The binder covers a stretch of β-strands, the loops beside them and the end of the chain on a DUF6318 domain-containing protein from Arthrobacter. This surface mixes leucine, isoleucine and valine side chains with charged ones, mostly acidic. The binder is a nanobody, numbered sequentially along its chain rather than by an antibody scheme. All structures and binding effects here were computed, and none were measured.

Target sequence: MQSKEGLEAFARYWYDLINYGFETGDVDPIKAISGPECVVCDNFYRMVASGYKDEDWISGGALVVQGVSSEYVLTPEGRYQVLIQNAQEASEYYGPGVFYGTREGYPEPGVQIIEARYRADGWYAERVDTISG

Starting nanobody: EVQLVESGGGVVQPGGSLRLSCAASGSISSNNIMAWYRQAPGKQRELVALISPRGSTMSADSVKGRFTISRVNAKDTVYLQMNSLRPEDTALYYCYMYLTLDGSAYQYWGQGTLVTVSS

Computed backbone of the complex, before any changes:
Amino acid sequence: MQSKEGLEAFARYWYDLINYGFETGDVDPIKAISGPECVVCDNFYRMVASGYKDEDWISGGALVVQGVSSEYVLTPEGRYQVLIQNAQEASEYYGPGVFYGTREGYPEPGVQIIEARYRADGWYAERVDTISG
Amino acid sequence: EVQLVESGGGVVQPGGSLRLSCAASGSISSNNIMAWYRQAPGKQRELVALISPRGSTMSADSVKGRFTISRVNAKDTVYLQMNSLRPEDTALYYCYMYLTLDGSAYQYWGQGTLVTVSS
Repeated sequence: MQSKEGLEAFARYWYDLINYGFETGDVDPIKAISGPECVVCDNFYRMVASGYKDEDWISGGALVVQGVSSEYVLTPEGRYQVLIQNAQEASEYYGPGVFYGTREGYPEPGVQIIEARYRADGWYAERVDTISG
Repeated sequence: EVQLVESGGGVVQPGGSLRLSCAASGSISSNNIMAWYRQAPGKQRELVALISPRGSTMSADSVKGRFTISRVNAKDTVYLQMNSLRPEDTALYYCYMYLTLDGSAYQYWGQGTLVTVSS
């Protein structure tokens, strides 16, 4: 929906797709709604590709959204800003019969910003950054 | 380019109050987000509070109910009202701005203002 409520719902859905990638190794859904200016996405794509190489997999790493806030104000570039306060659980890396190790998450919440554009097919995350990050 | 200048730091007893100010100048787009961060000795810099262009706020749990962030856009100034101060609030407090301009994102930091809470 092209509204404040729709943008905030999109932001939550965006993190659902990140978590889907951690759970399954499938990053195509998140790529479909994220642009090349999503710096955090590039790191995510590489992490999932590495963790799901061959028969390896990732356990954990869930991003927990604790708050979403948008003033629904258009930037000069034609984007809307939404702020997300989230934390991340620790993740574990496995292969068949092998435990490679643990990657710490961030249990202390941080803040990320999505700058999104409403396109004919819905919201699109053009930029995603970590605030002071 | 944006410059941020903090003021209002000082020494105060527990239970006291201080008001920090941060004046911004330079090439400021209206979509800027302003915040206060703090760094205590030996600790990582942490978010205290942030404020969006139209006044929506987020705050760290440790300061909720005691600190209030506000802004006056006509002056490009952000404030932090700090009440019920505790010794653990002692830190160097930094003003921060995030903005996007001409398709790029920029982050700016002030020099910091020292707040000391001691009996």

In the starting model, CDR1 lay near the target's Thr75 and Leu83, and CDR2 gathered around its Glu71. CDR3 reached from the target's Glu77 and Glu115 to the segment between Arg127 and Ser132. Each mutant was made from, and compared with, the best design up to that point, called the parent sequence.

## Mutant 1: N31L and S52M

With N31L in CDR1 and S52M in CDR2, the mutant outperformed the starting design in silico. The binder's Asn31 had rested against the target's Thr75 and hydrogen-bonded through its backbone to Gln81. Leucine lost that bond but touched Val73 as well as Thr75. At binder position 52, serine had reached only the target's Glu71, whereas the longer methionine also met Ser69 and Leu83.

Each edit brought a nonpolar side chain to a nonpolar target residue, which plausibly explained the gain, though their shares could not be separated. Both were carried forward in the parent sequence.

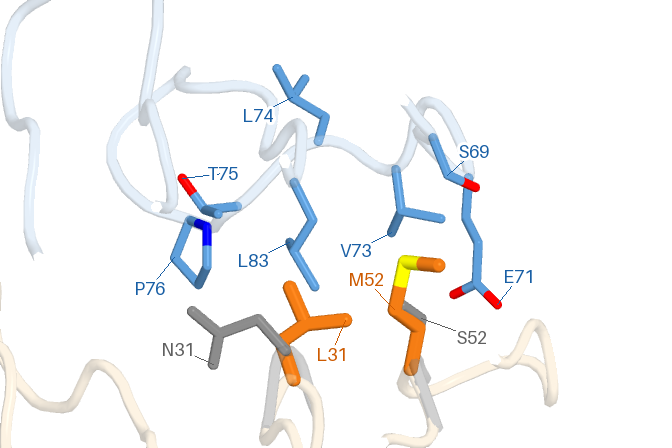
N31L and S52M, with old side chains in gray, new ones in orange and target residues, including Ser69, Glu71, Val73, Thr75 and Leu83, in blue. Here and below, any dashes link polar atoms that lie close in one sampled model; the text goes by what most predictions agree on, which may be fewer bonds.

## Mutant 2: L50I

The CDR2 edit L50I left predicted affinity about the same. Leucine had leaned on the target's Leu83, and isoleucine leaned on Val111 instead, while the binder's Met52 picked up the target's Ser70. Moving the side-chain branch apparently traded one hydrophobic contact for a comparable one. The parent sequence kept leucine.

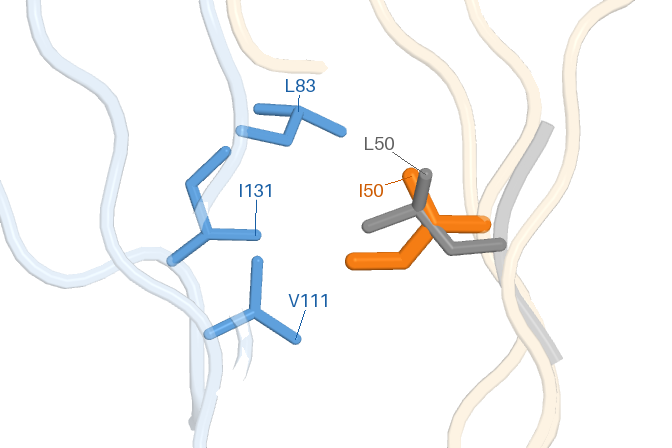
L50I beside the target's Leu83, Val111 and Ile131.

## Mutant 3: L50I and S56Y

Combining L50I with S56Y, also in CDR2, gave a mutant that ranked worse than the parent sequence. The binder's Ser56 had hydrogen-bonded to the target's Glu71 through both backbone and side chain. Tyrosine kept the backbone bond and lay against Ser69 and Glu71, but the side-chain bond was gone. The binder's Ile50 stayed on the target's Leu83 this time, while its Ile33 lost touch with that residue.

Since L50I alone had been neutral, S56Y was the likelier cause. A short hydroxyl side chain may suit this carboxylate better than a bulky ring does. Neither edit was kept.

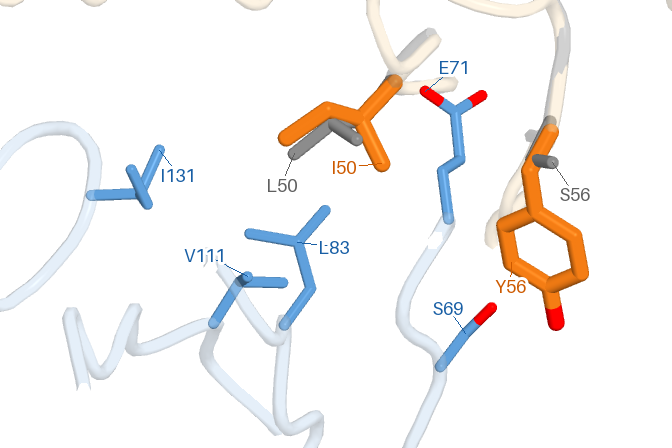
S56Y and L50I with the target's Ser69, Glu71, Leu83, Val111 and Ile131.

## Mutant 4: S104M

S104M, in CDR3, ranked level with the parent sequence. Serine had only grazed the target's Arg127, and methionine did no more despite its length. The added nonpolar surface seemed to find nothing to cover, and the edit was dropped.

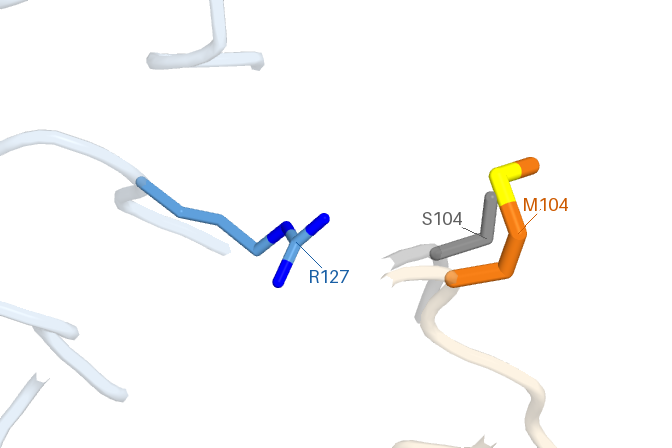
S104M near the target's Arg127.

## Mutant 5: T100Y

Predicted affinity decreased with the CDR3 edit T100Y. Threonine had formed a hydrogen bond to the target's Glu115. Tyrosine pressed against Thr75, Glu77 and Glu115 and bonded to Glu77 and Arg79, but it gave up the bond to Glu115. The binder's Leu31 also slipped off the target's Val73.

A broader set of contacts therefore did not mean a better design. The ring may have crowded the neighboring CDR1, or covered acidic groups that are better left in water. Thr100 stayed.

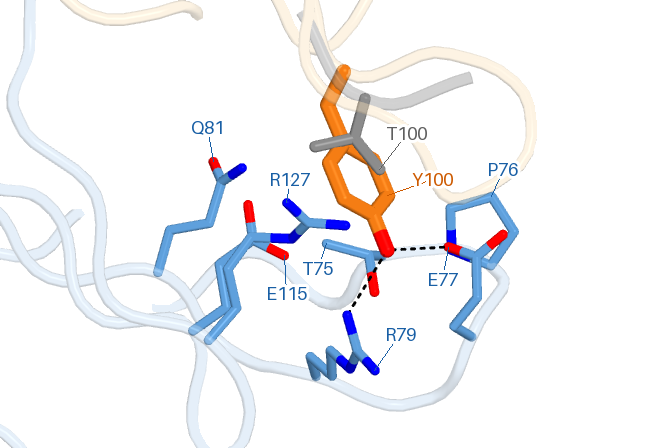
T100Y among the target's Thr75, Glu77, Arg79 and Glu115.

## Mutant 6: R54P and Y98F

The mutant carrying R54P in CDR2 and Y98F in CDR3 underperformed in silico by a wide margin. In the parent sequence, Arg54 lay along the target's Glu71 and Val73, with a backbone hydrogen bond to Glu71. The binder's Tyr98 sat against the target's Ile113, Asp129 and Ile131 and hydrogen-bonded to Asp129.

The mutant could not be placed reliably on the target, so its contacts were unknown. Proline has no backbone NH to donate and restricts loop shape, while phenylalanine lacks the hydroxyl that can bond to an aspartate. Either change, or both, could have been responsible, and both were discarded.

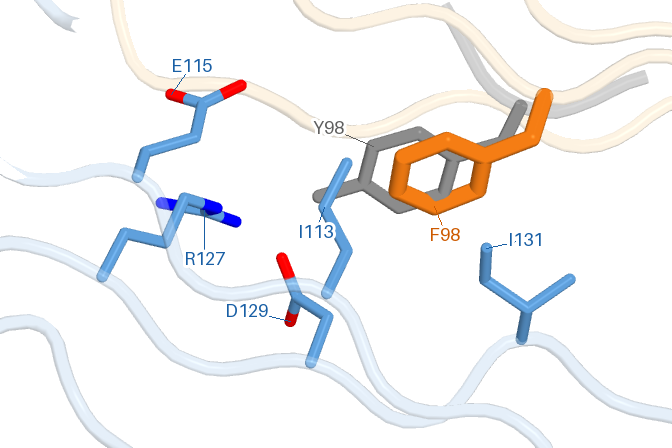
Y98F with the target's Ile113, Asp129 and Ile131.

## Mutant 7: Y96M

Y96M, at the base of CDR3, neither improved nor worsened the ranking appreciably. Tyrosine had contacted the target's Ile131 and Ser132 and hydrogen-bonded to the Ser132 backbone. Methionine retained only Ile131, and the binder's Met58 gained a contact with the target's Gly67. The ring and its hydrogen bond thus appeared dispensable, but the parent sequence was unchanged.

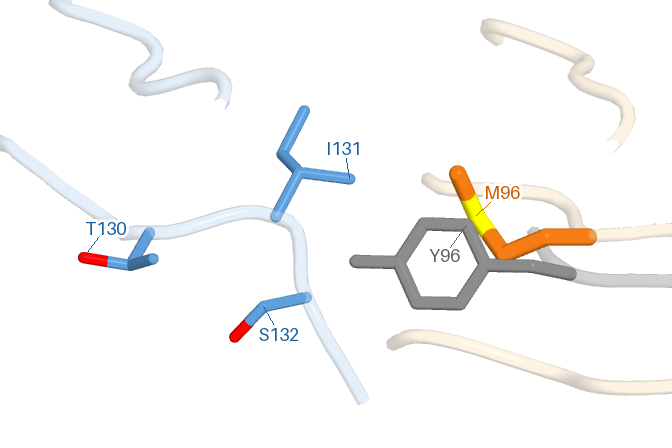
Y96M next to the target's Thr130, Ile131 and Ser132.

## Mutant 8: R54M

With R54M in CDR2, predicted affinity held steady. Methionine preserved the backbone hydrogen bond and the side-chain contact with the target's Glu71, losing only Val73. Arginine's positive charge seemed to contribute little, even beside a glutamate. This suggested that the backbone mattered more here, consistent with the poor showing of the proline-containing mutant, though not proof of its cause. Arg54 was retained.

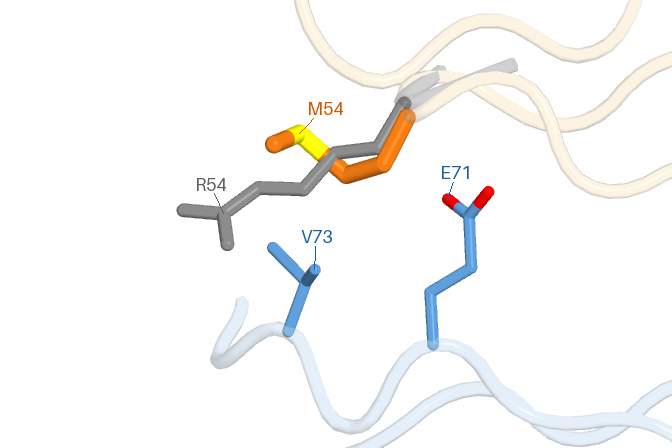
R54M beside the target's Glu71 and Val73.

## Mutant 9: S104A

The CDR3 edit S104A performed on a par with the parent sequence in silico. Alanine, like serine, sat at the fringe of the target's Arg127. The hydroxyl had made no bond to the target, so its removal probably cost nothing. The edit was not carried forward.

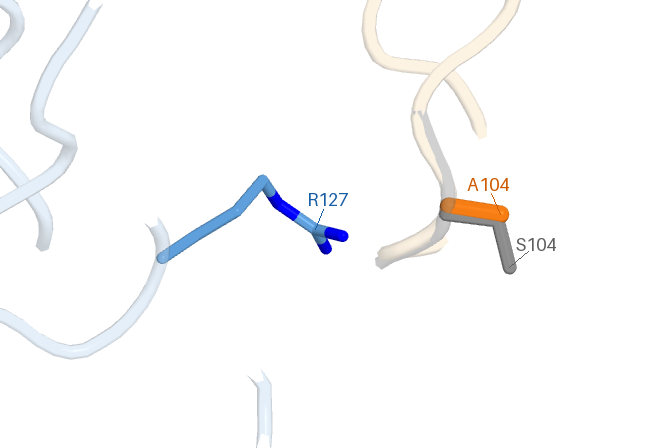
S104A and the target's Arg127.

## Mutant 10: Y96S and G103E

Two CDR3 edits, Y96S and G103E, together ranked about the same as the parent sequence. Serine at 96 made no lasting contact, giving up tyrosine's hold on the target's Ile131 and Ser132. The binder's Gly103 had formed backbone hydrogen bonds to the target's Glu77 and Arg127. Glutamate kept only the bond to Arg127 and brought its negative charge near the target's Glu37.

Elsewhere, the binder's Leu50 gained the target's Val111, and its Gln107 lost a bond to the Gly133 backbone. These mostly unfavorable changes did not account for the even result. Neither edit was adopted.

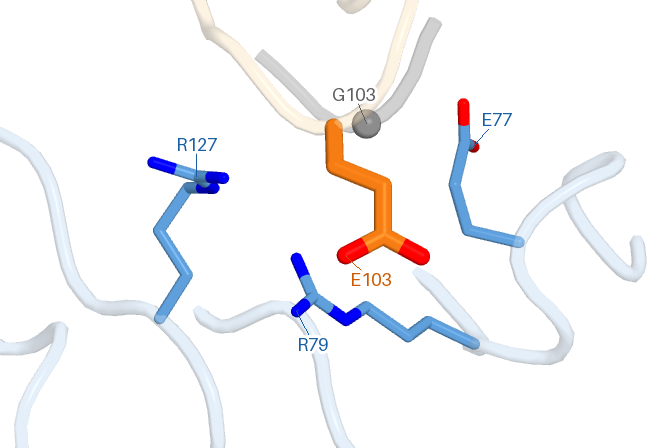
G103E with the target's Glu77, Arg79 and Arg127.

## Mutant 11: Q107H

Q107H, in CDR3, increased predicted affinity. In the parent sequence, glutamine had hydrogen-bonded to the backbone of the target's Thr130 and Gly133. Histidine bonded to the Asp129 side chain and the backbone of Ile131 and Gly133, and it also lay against Gly133. The binder's Tyr98 lost its own bond to Asp129 in this model, while Leu50 gained the target's Val111.

An imidazole offers hydrogen-bonding nitrogens on a flat, rigid ring, which may have fitted the target's chain end better than a flexible amide. His107 joined the parent sequence.

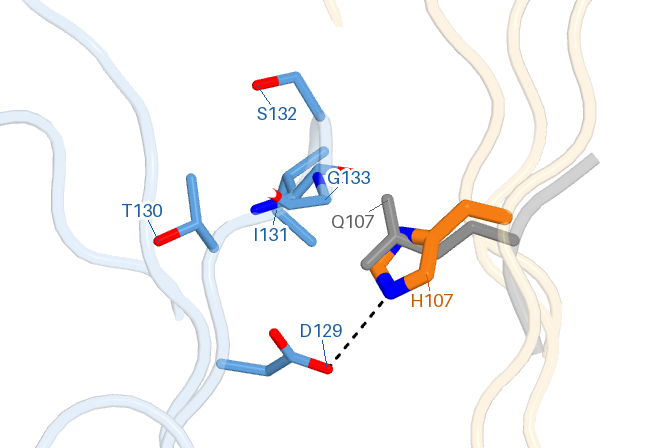
Q107H along the target's Asp129, Thr130, Ile131, Ser132 and Gly133.

## Mutant 12: Y96L

The CDR3 edit Y96L ranked better than the new parent sequence. Tyrosine had touched the target's Ile131 and Ser132 and, in this background, bonded to the Ile131 backbone. Leucine lost the bond but stayed against both residues, and the binder's His107 now settled onto them too.

A compact hydrophobic side chain may have kept Ile131 covered while leaving room for histidine. Methionine and serine had been tried only alongside Gln107, so the benefit could have depended on His107 as much as on leucine's shape. Leu96 was carried forward.

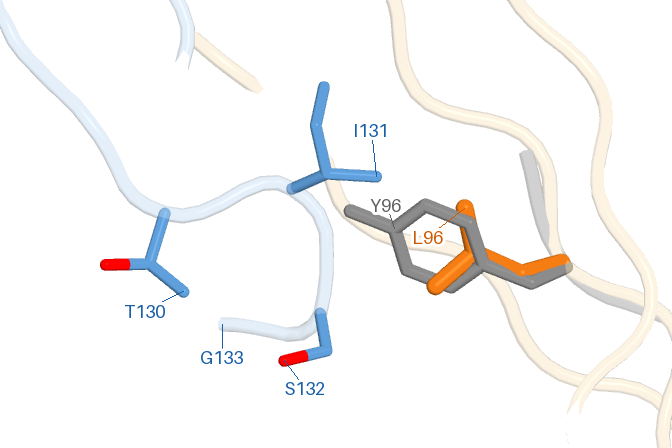
Y96L against the target's Ile131 and Ser132, with Thr130 and Gly133 nearby.

## Mutant 13: S56F and L96N

When S56F in CDR2 was paired with L96N in CDR3, predicted affinity decreased sharply. Phenylalanine behaved as tyrosine had at 56, contacting the target's Ser69 and Glu71 and keeping the backbone bond to Glu71 without serine's side-chain bond. Asparagine at 96 had no stable contact with the target, and the binder's Leu50 and His107 lost Ile131 and Ser132, respectively.

The binder's Leu31, Tyr37 and Leu47 found new contacts with the target's Pro76, Ile131 and Ser132, in that order, and its Glu46 moved away from the like-charged Glu108, but these changes evidently did not compensate. Weaker predicted interactions at both Glu71 and the chain end could explain the drop, though neither edit was tested alone. Both were rejected.

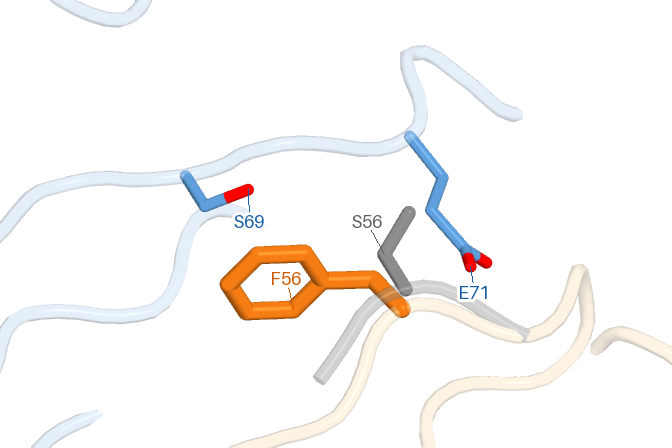
S56F beside the target's Ser69 and Glu71.

## Mutant 14: S104R

No real change in ranking followed S104R in CDR3. Arginine only brushed the target's Arg127, as serine had, with no apparent penalty for the shared charge. Together with methionine and alanine, it suggested that this side chain lay largely outside the interface. Serine remained.

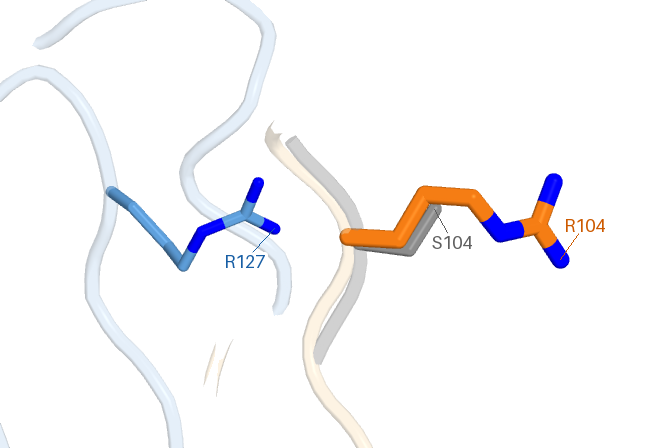
S104R close to the target's Arg127.

## Mutant 15: S59D

S59D, in CDR2, roughly matched the parent sequence in silico. Serine and aspartate both hydrogen-bonded to the target's Gln85 through the binder's backbone. That interaction needs no particular side chain, which probably explained the indifference. The edit was not kept.

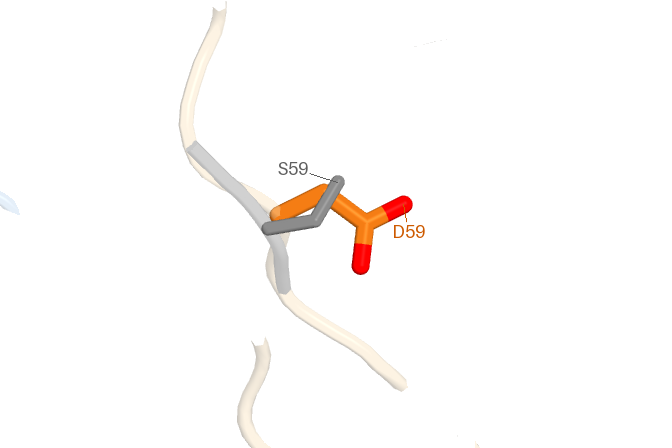
S59D, with no target residue near enough to be drawn.

## Mutant 16: L99Q

Predicted affinity was essentially unchanged by L99Q in CDR3. Neither leucine nor glutamine engaged the target consistently, although the binder's Ala105 gained a contact with the target's Arg127. Polarity at this position appeared to matter little to the interface, and Leu99 stayed.

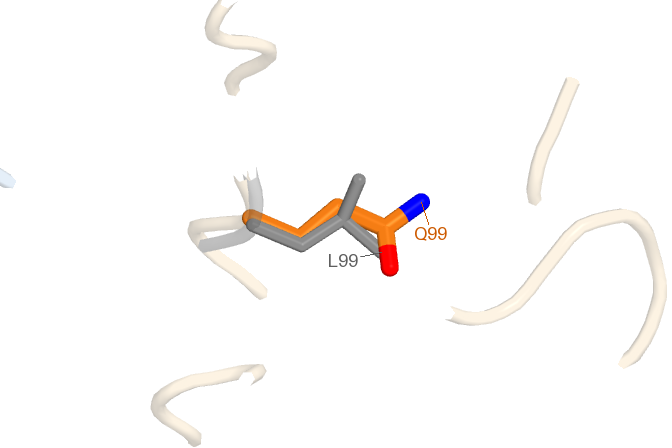
L99Q, shown without target residues because none lies close enough.

## Mutant 17: S56G and H107N

S56G in CDR2 together with H107N in CDR3 underperformed the parent sequence in silico. Glycine kept the backbone bond to the target's Glu71 but lost everything serine's side chain had supplied. The binder's His107 had bonded to the target's Thr130 backbone and lain across Ile131, Ser132 and Gly133. Asparagine reached only Ser132, touching it and bonding to its backbone, and the binder's Leu50 lost Ile131.

Both edits shrank a side chain that had been in contact, so either could have contributed. Neither was carried forward.

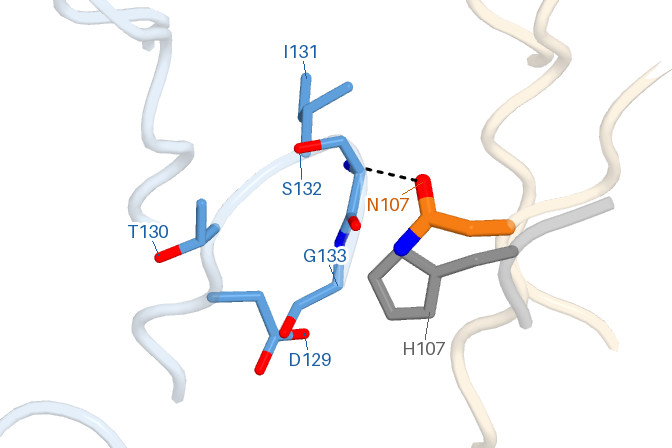
H107N with the target's Asp129, Thr130, Ile131, Ser132 and Gly133.

## The resulting design

The best design was mutant 12, which carried N31L, S52M, Y96L and Q107H. It ranked far better than the starting nanobody, and its interface was predicted with confidence.

Final nanobody: EVQLVESGGGVVQPGGSLRLSCAASGSISSLNIMAWYRQAPGKQRELVALIMPRGSTMSADSVKGRFTISRVNAKDTVYLQMNSLRPEDTALYYCLMYLTLDGSAYHYWGQGTLVTVSS

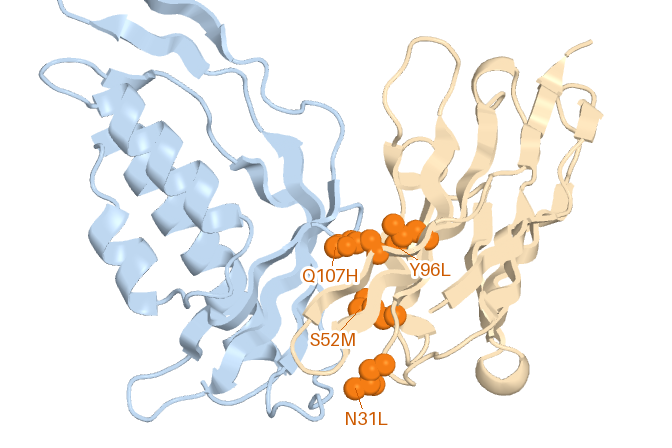
The final complex, with the target in pale blue, the binder in pale orange and the side chains changed by N31L, S52M, Y96L and Q107H as orange spheres.

## What this target wants from a binder

The predictions favored nonpolar side chains over the target's hydrophobic strand residues. The binder's Ile33, Leu50, Met52 and Met58 surrounded the target's Leu83, with Leu50 also reaching Val111 and Ile131, and isoleucine served about as well at 50. The binder's Leu31, introduced together with Met52, rested on the target's Thr75. At the chain end, from the target's Ile131 to Gly133, the favored combination was a compact aliphatic leucine at binder position 96 and a hydrogen-bonding histidine ring at 107.

At the acidic residues, the predictions favored keeping the binder's hydroxyl groups: Ser56 for the target's Glu71, Thr100 for Glu115 and, less certainly, Tyr98 for Asp129. Backbone hydrogen bonds from binder positions 54 to 56 also held Glu71. The side chains at binder positions 54, 59, 99 and 104 tolerated the single edits tried, without gain.

The modelled results argued against tyrosine at 100 and against replacing Ser56 with a ring or glycine, although every edit at 56 came with another. Proline at 54, phenylalanine at 98 and asparagine at 96 or 107 likewise appeared only in pairs that ranked worse, so they were suspect without being individually to blame.